Mutating a minibinder against a DUF4367 domain-containing protein

The target, a DUF4367 domain-containing protein from Halobacillus: MKKLLFIIALPMVLFGCNSQDGLQGFDSKELNQKLGDVSFQPKLPTELPFEVKQADFSQPPEVQQSVNTLNFDFYGEGKEHLSLLTVNGGEVSSTSEEEYQDVEIGSVSGAYFAHDSGDQTLRWKEEDIHYVLKFMGDQSETDVSKEDLIKTAEAFE

The starting design, an 84-residue minibinder: MEALYFKNKETKEIFPVFIPDEPETEPKYYRLGGSIPVSGLNAETGKVWVGDGKYPLIYELSIEEIREIAEEITYKEYISLLIQ

This is the structural model for those sequences.
Amino acid sequence: MKKLLFIIALPMVLFGCNSQDGLQGFDSKELNQKLGDVSFQPKLPTELPFEVKQADFSQPPEVQQSVNTLNFDFYGEGKEHLSLLTVNGGEVSSTSEEEYQDVEIGSVSGAYFAHDSGDQTLRWKEEDIHYVLKFMGDQSETDVSKEDLIKTAEAFE
Amino acid sequence: MEALYFKNKETKEIFPVFIPDEPETEPKYYRLGGSIPVSGLNAETGKVWVGDGKYPLIYELSIEEIREIAEEITYKEYISLLIQ
């Protein structure tokens, strides 16, 4: 009898709890369906540093030029707010880089900035798409570290 | 629809202004999330609806009023600053 209790306990330790990196899994299926009509396909997060209760997709209105930006917003129940801006093409302005910290996101070089407000920005470029990931920490019940943001960016697919 | 792009003279925040071809009776939202602008041209006032970057505040401004507080920039400059 007692040997069956040990077996049952082991298989459930990691299921439905946390990943090894402390992030929460995110099912991007609904967002990917909304991307079916857009002009470019960014990678999206598969994990986030909080449980997502609402995910929104937005883009600017259609003008005579191609849509080059896509925006995503991820909200938790504890007022967590992660904003993702994706831009197809363009070049980074070099006028304010002294405030950013160089970081590695897997094999990709990125830049990190922590604002006095508690907001944090992580940016990188992959395959001509610029990613600007912002955590709005002002009202958040979850503390999100620089490392949490980097791990989130590493989990984009 | 016409798009103009601006940089606030004081805060340096950038924002677009989207002006539809036809006046409207209410603003149109392009998803809420902070930085996503609203669009519209108010048929009664001739002013455009502008978000201030804080959800859910909206203002009505003329293009001349916008130019008093912000510098007009090109789309290329707007994109470069967005990804900065």

The site spans several target strands and nearby loops. At the start, binder M1, F18 and Y30 gather around a target loop carrying P60, P61 and V63, while the binder's second helix lies against target strand residues L85, V87 and H130. All structures here are predicted, and every verdict on binding is computed from them rather than measured. Each candidate mutates the running best, which is initially the starting design.

Q: In the binder's second helix, Y75 rests against target N68 and L82 against target L85. How do Y75T and L82I fare together?

A: The candidate ranks lower and is dropped. It has no reliable pose, so its contacts are unknown. Both new side chains branch at the beta carbon, which may suit a helix poorly.

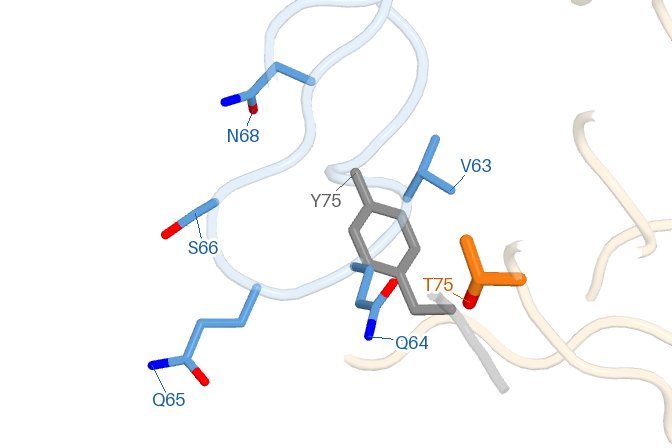
Y75T is shown with target V63, Q64, Q65, S66 and N68, with the old side chain gray, the new one orange and target residues blue. Only one of the repeated predictions is pictured each time, with dashes for its possible hydrogen bonds; some don't hold up in repeat predictions, and the text doesn't count them.

Q: Binder Y5, in the first strand, hydrogen-bonds to target Q65. What does Y5I do?

A: It underperforms in silico. I5 finds no lasting partner, and binder Q84 loses its backbone hydrogen bond to target Y100, although binder R31 gains contacts with target N71 and S83. The cost may lie in these wider adjustments.

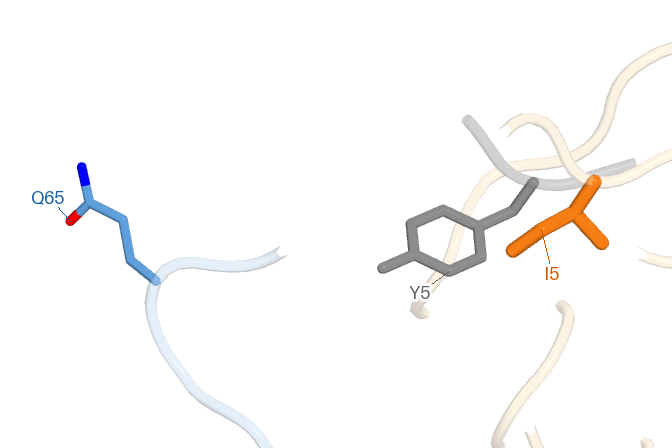
Y5I is shown beside target Q65.

Q: On the second helix, binder I79 touches target V87, and I83 sits among target V87, G90, E91, V92 and H130. What follows from I79V with I83Y?

A: This is expected to be a far weaker binder, and no dependable pose emerges. Valine shortens one hydrophobic side chain, while tyrosine may be too bulky for the space around the other. Either could be responsible.

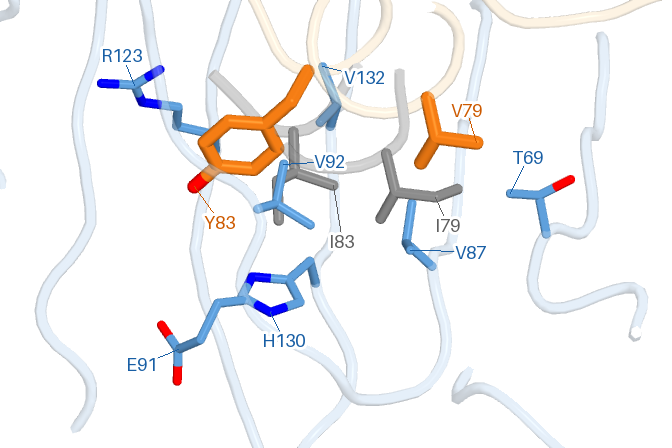
I83Y and I79V are shown with target T69, V87, E91, V92, R123, H130 and V132.

Q: Binder R31, in the third strand, only grazes target S58, while binder L82 leans on target L85. How does R31Q with L82S compare?

A: It ranks lower. Q31 hydrogen-bonds to target D73 and Y75 and makes a backbone hydrogen bond with target S58, but S82 hardly reaches target L85 and V132. Binder I83 also trades target E91 for V132. Losing leucine's hydrophobic packing probably outweighs the new polar contacts.

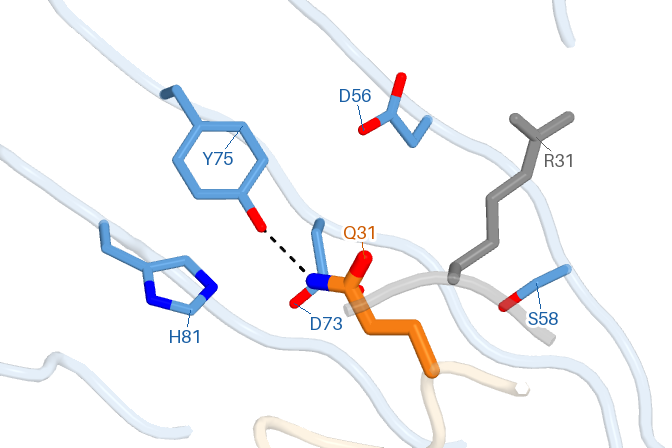
R31Q is shown with target D56, S58, D73, Y75 and H81, the old binder overlaid on the new pose.

Q: R31V replaces the arginine skimming target S58, and I83V trims the isoleucine beside target V87, V92 and H130. What is the result?

A: The pair underperforms in silico and cannot be placed with confidence. Valine may underfill the space at 83, though its effect cannot be separated from the change at 31.

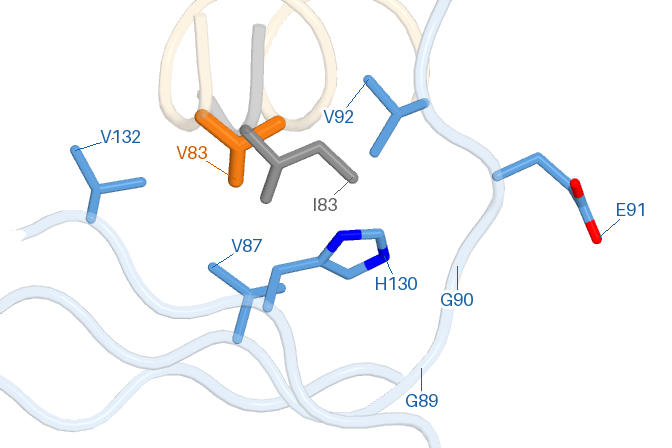
I83V is shown among target V87, G89, G90, E91, V92, H130 and V132.

Q: Binder S80 hydrogen-bonds to the backbone of target E91, and binder L82 meets target L85. What happens with S80T and L82V?

A: A weaker binder is predicted, with no trustworthy pose. Two beta-branched residues again enter the second helix, possibly straining it, and valine has less reach than leucine.

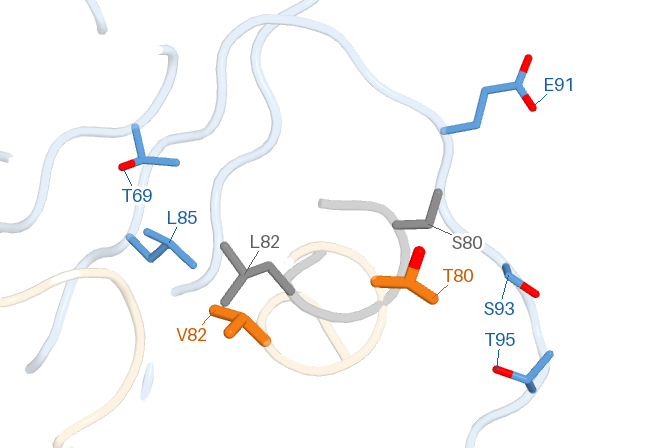
S80T and L82V are shown with target T69, L85, E91, S93 and T95.

Q: Y5R puts arginine in place of the tyrosine that hydrogen-bonds to target Q65. Where does it rank?

A: About level with the starting design, which remains the running best. R5 makes no persistent target contact, so that hydrogen bond appears dispensable. Its loss alone is therefore unlikely to explain the result for Y5I.

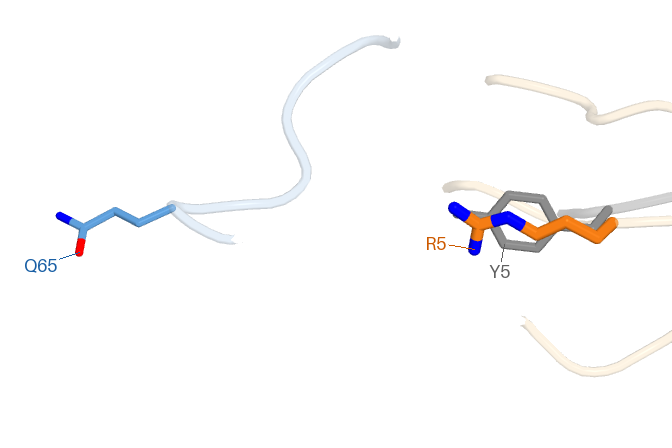
Y5R is shown beside target Q65.

Q: Binder F18, in the second strand, covers target P60, P61 and V63, and binder R31 brushes target S58. How do F18L and R31Q fare?

A: The ranking is essentially unchanged, and neither is kept. L18 retains only target P61, and Q31 lightly touches target S58, N71, D73 and Y75. Binder S80 gains a backbone hydrogen bond with target S93, while binder I83 leaves target E91. That R31Q is tolerated here suggests L82S was the liability in the earlier pairing.

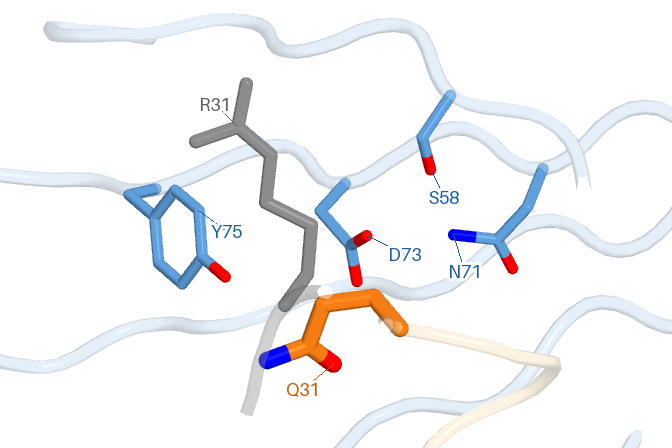
R31Q is shown with target S58, N71, D73 and Y75, the old binder overlaid on the new pose.

Q: Binder L32, in the third strand, has no consistent target partner. What does L32R do?

A: It performs comparably in silico and is not carried forward. R32 just grazes target D56, apparently too loosely to profit from the opposite charge. Binder R31 gains packing against target N71, while binder Q84 loses its packing against target S93.

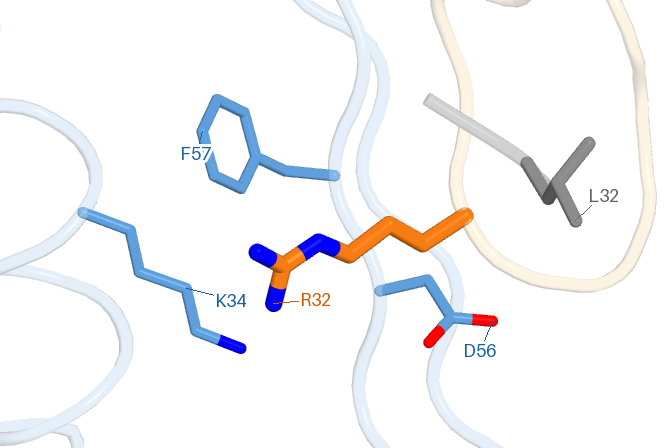
L32R is shown with target K34, D56 and F57, the old binder overlaid on the new pose.

Q: Binder F18 lies against target P60, P61 and V63, whereas S39, in the binder's fourth strand, has no regular contact. What comes of F18Y with S39T?

A: The candidate outperforms the starting design in silico and becomes the running best. Y18 contacts target P61 and V63, and T39 just reaches P61. An aromatic ring with an extra methyl group nearby may fit this nonpolar loop better, but neither mutation is tested alone.

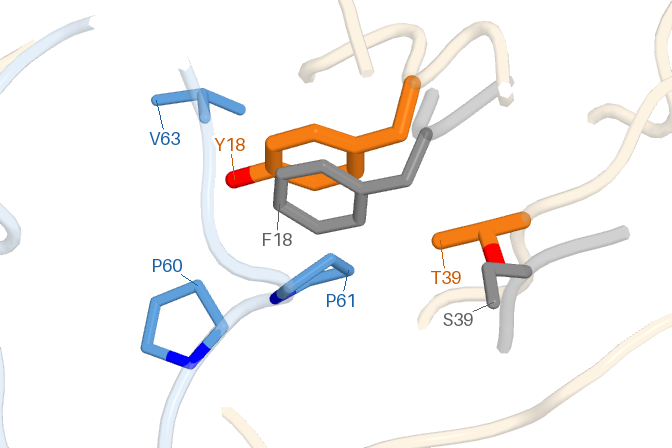
F18Y and S39T are shown with target P60, P61 and V63.

Q: In this running best, binder R31 has a backbone hydrogen bond with target S58 and also hydrogen-bonds to target Y75. How does R31E compare?

A: It ranks far lower and yields no reliable pose. A plausible cause is repulsion between glutamate and nearby target D73, which would fit the earlier tolerance of neutral glutamine.

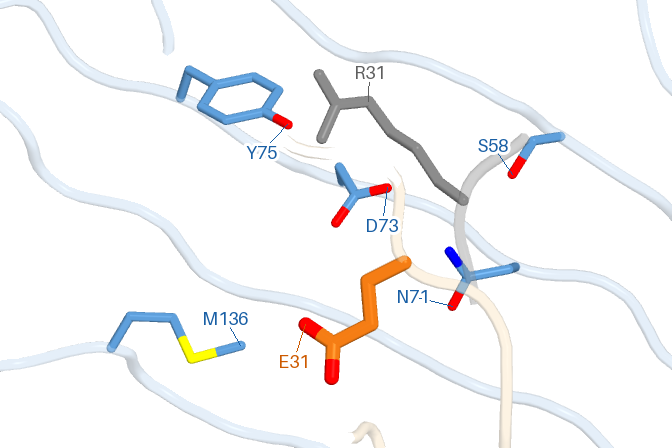
R31E is shown with target S58, N71, D73, Y75 and M136.

Q: Binder Y18 rests on target P61 and V63, and L81, in the second helix, skims target S93. What do Y18V and L81S do?

A: They are expected to give a weaker binder. Neither new residue holds a target contact, and the pose shifts. Binder R31 gains a salt bridge with target D73 and binder L32 meets target P61, but hydrogen bonds to target S58, Y75 and S83 disappear. Valine may be too short to brace the loop, though L81S could contribute.

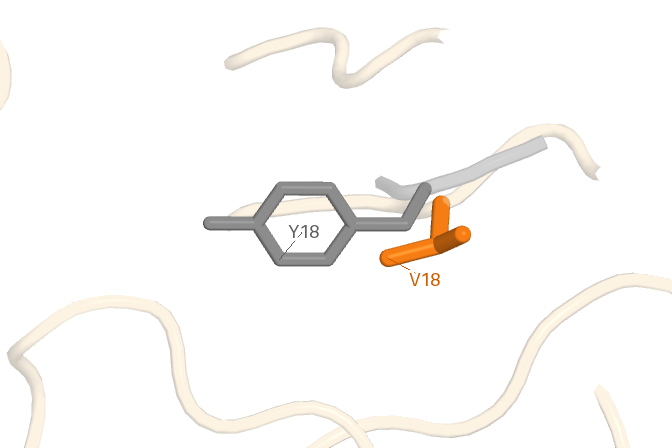
Y18V is shown with the old binder overlaid on the new pose and no target residue near enough to draw.

Q: Binder Y30, in the third strand, lies against target P60 and P61. What is the effect of Y30F?

A: Predicted binding is about the same, and tyrosine stays. F30 touches both prolines too, suggesting that the ring does the work and the hydroxyl adds little.

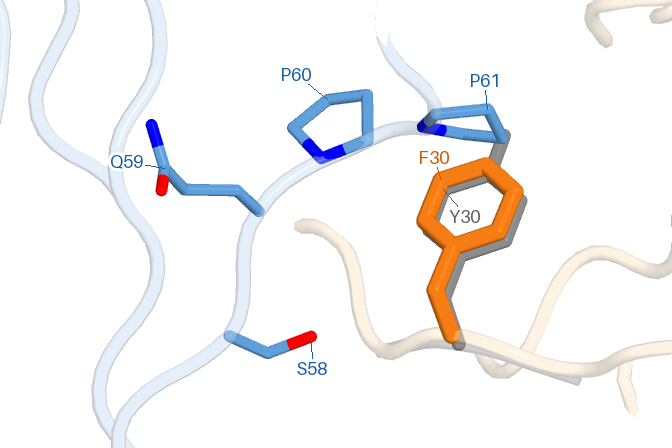
Y30F is shown with target S58, Q59, P60 and P61.

Q: Binder K76, in the second helix, has no stable contact with the target. How does the charge reversal K76E fare?

A: It ranks higher and joins the running best. E76 has no stable partner either, and binder Y75 loses its packing against target Q65, so the contacts do not explain the gain.

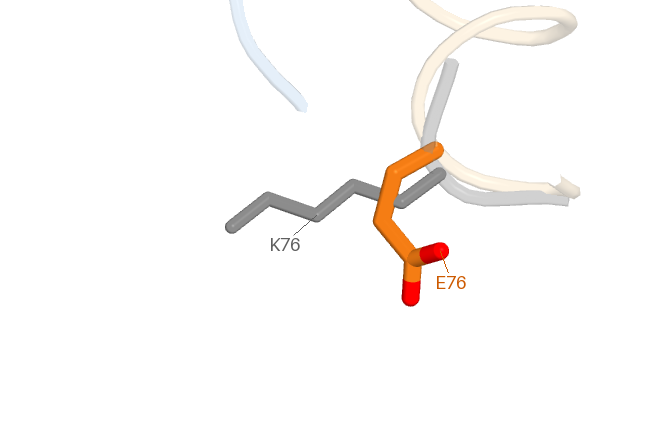
K76E is shown with no target residue near enough to draw.

Q: Binder S35 and P37, both in the fourth strand, make no lasting target contacts. What happens with S35R and P37V?

A: A stronger binder is expected, and both are carried forward. Neither new residue settles on the target. However, binder R31 gains a backbone hydrogen bond with target N71, binder L32 meets target P60, and binder K54 forms a salt bridge with target D119. Contacts from binder T39 to target P61 and binder S80 to target E91 are lost. Replacing proline may regularize the strand and reposition its neighbors, but the credit belongs to the pair.

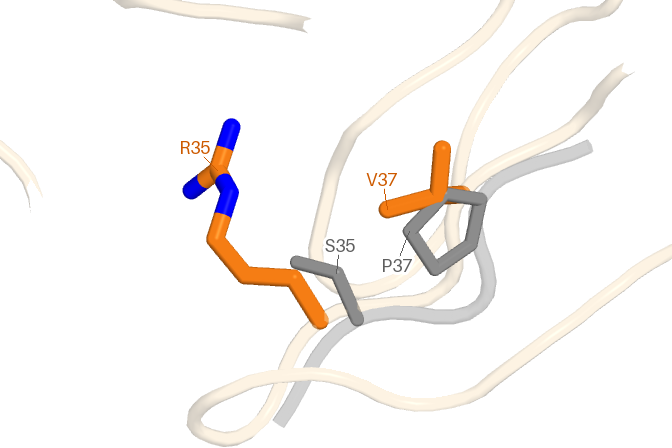
S35R and P37V are shown with no target residue near enough to draw.

Q: Binder R31 now has backbone hydrogen bonds with target S58 and N71, touches target D73 and hydrogen-bonds to target Y75. Binder L32 contacts target P60 and L85. How do R31Y and L32Y compare?

A: They underperform in silico and are dropped. Y31 hydrogen-bonds to target D56 and Y75, and Y32 lies against target Q59, P60 and N71. Binder G33 switches its backbone bond from target N71 to S58, and binder G34 gains one to target D73, while binder M1 and Y30 each lose a target proline. Two bulky rings may push this stretch into a less favorable alignment.

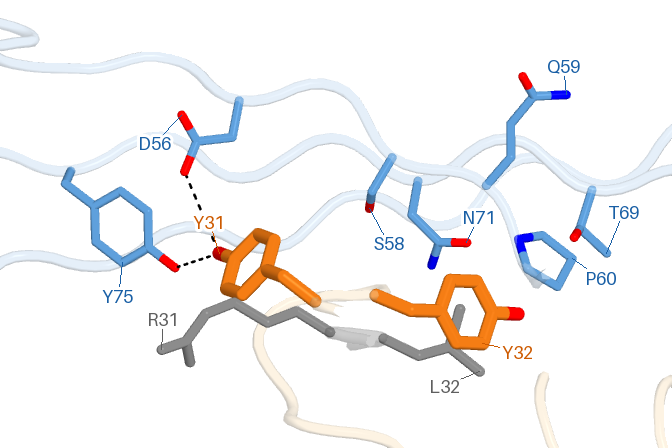
R31Y and L32Y are shown with target D56, S58, Q59, P60, T69, N71 and Y75, the old binder overlaid on the new pose.

The best design overall carries F18Y, S35R, P37V, S39T and K76E. It ranks far higher than the starting design, and its interface is predicted with confidence.

Its sequence: MEALYFKNKETKEIFPVYIPDEPETEPKYYRLGGRIVVTGLNAETGKVWVGDGKYPLIYELSIEEIREIAEEITYEEYISLLIQ

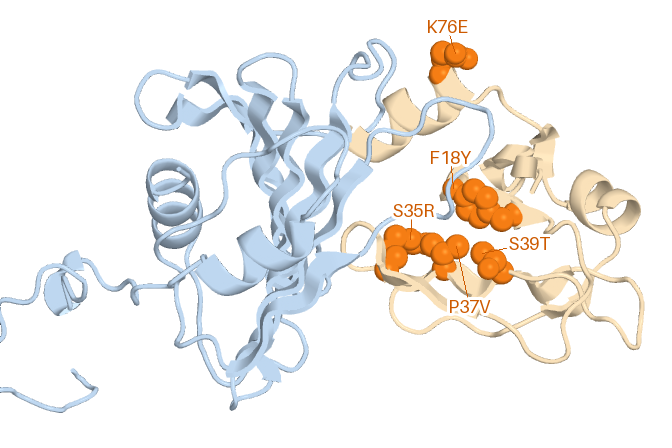
The final complex is shown with the target pale blue, the binder pale orange and side chains that differ from the start as orange spheres.

The predictions favor a binder that covers two nonpolar patches. At target P60, P61 and V63, they favor rings at binder positions 18 and 30, supported by binder M1, A3 and L32. Phenylalanine serves as well as tyrosine at 30, and leucine at 18 is tolerated in one pairing. At target L85, V87, V92, H130 and V132, they favor the large aliphatic side chains of binder I79, L82 and I83.

Polar contacts complete the modelled interface. The backbone of binder R31, G33 and G34 hydrogen-bonds with target S58, N71, S83 and K134, while the arginine reaches target D73 and Y75. Positively charged binder K54 pairs with target D119 and D138, and binder S80 and Q84 hydrogen-bond with target S93, S96 and Y100. Positions without direct contacts, such as binder 76, can matter too.

The predictions argue against glutamate at binder position 31 and isoleucine at 5. With less certainty, because these mutations come in pairs, they also discourage valine at 18, tyrosines at both 31 and 32, and shrinking or reshaping the hydrophobic side chains at 79, 82 and 83.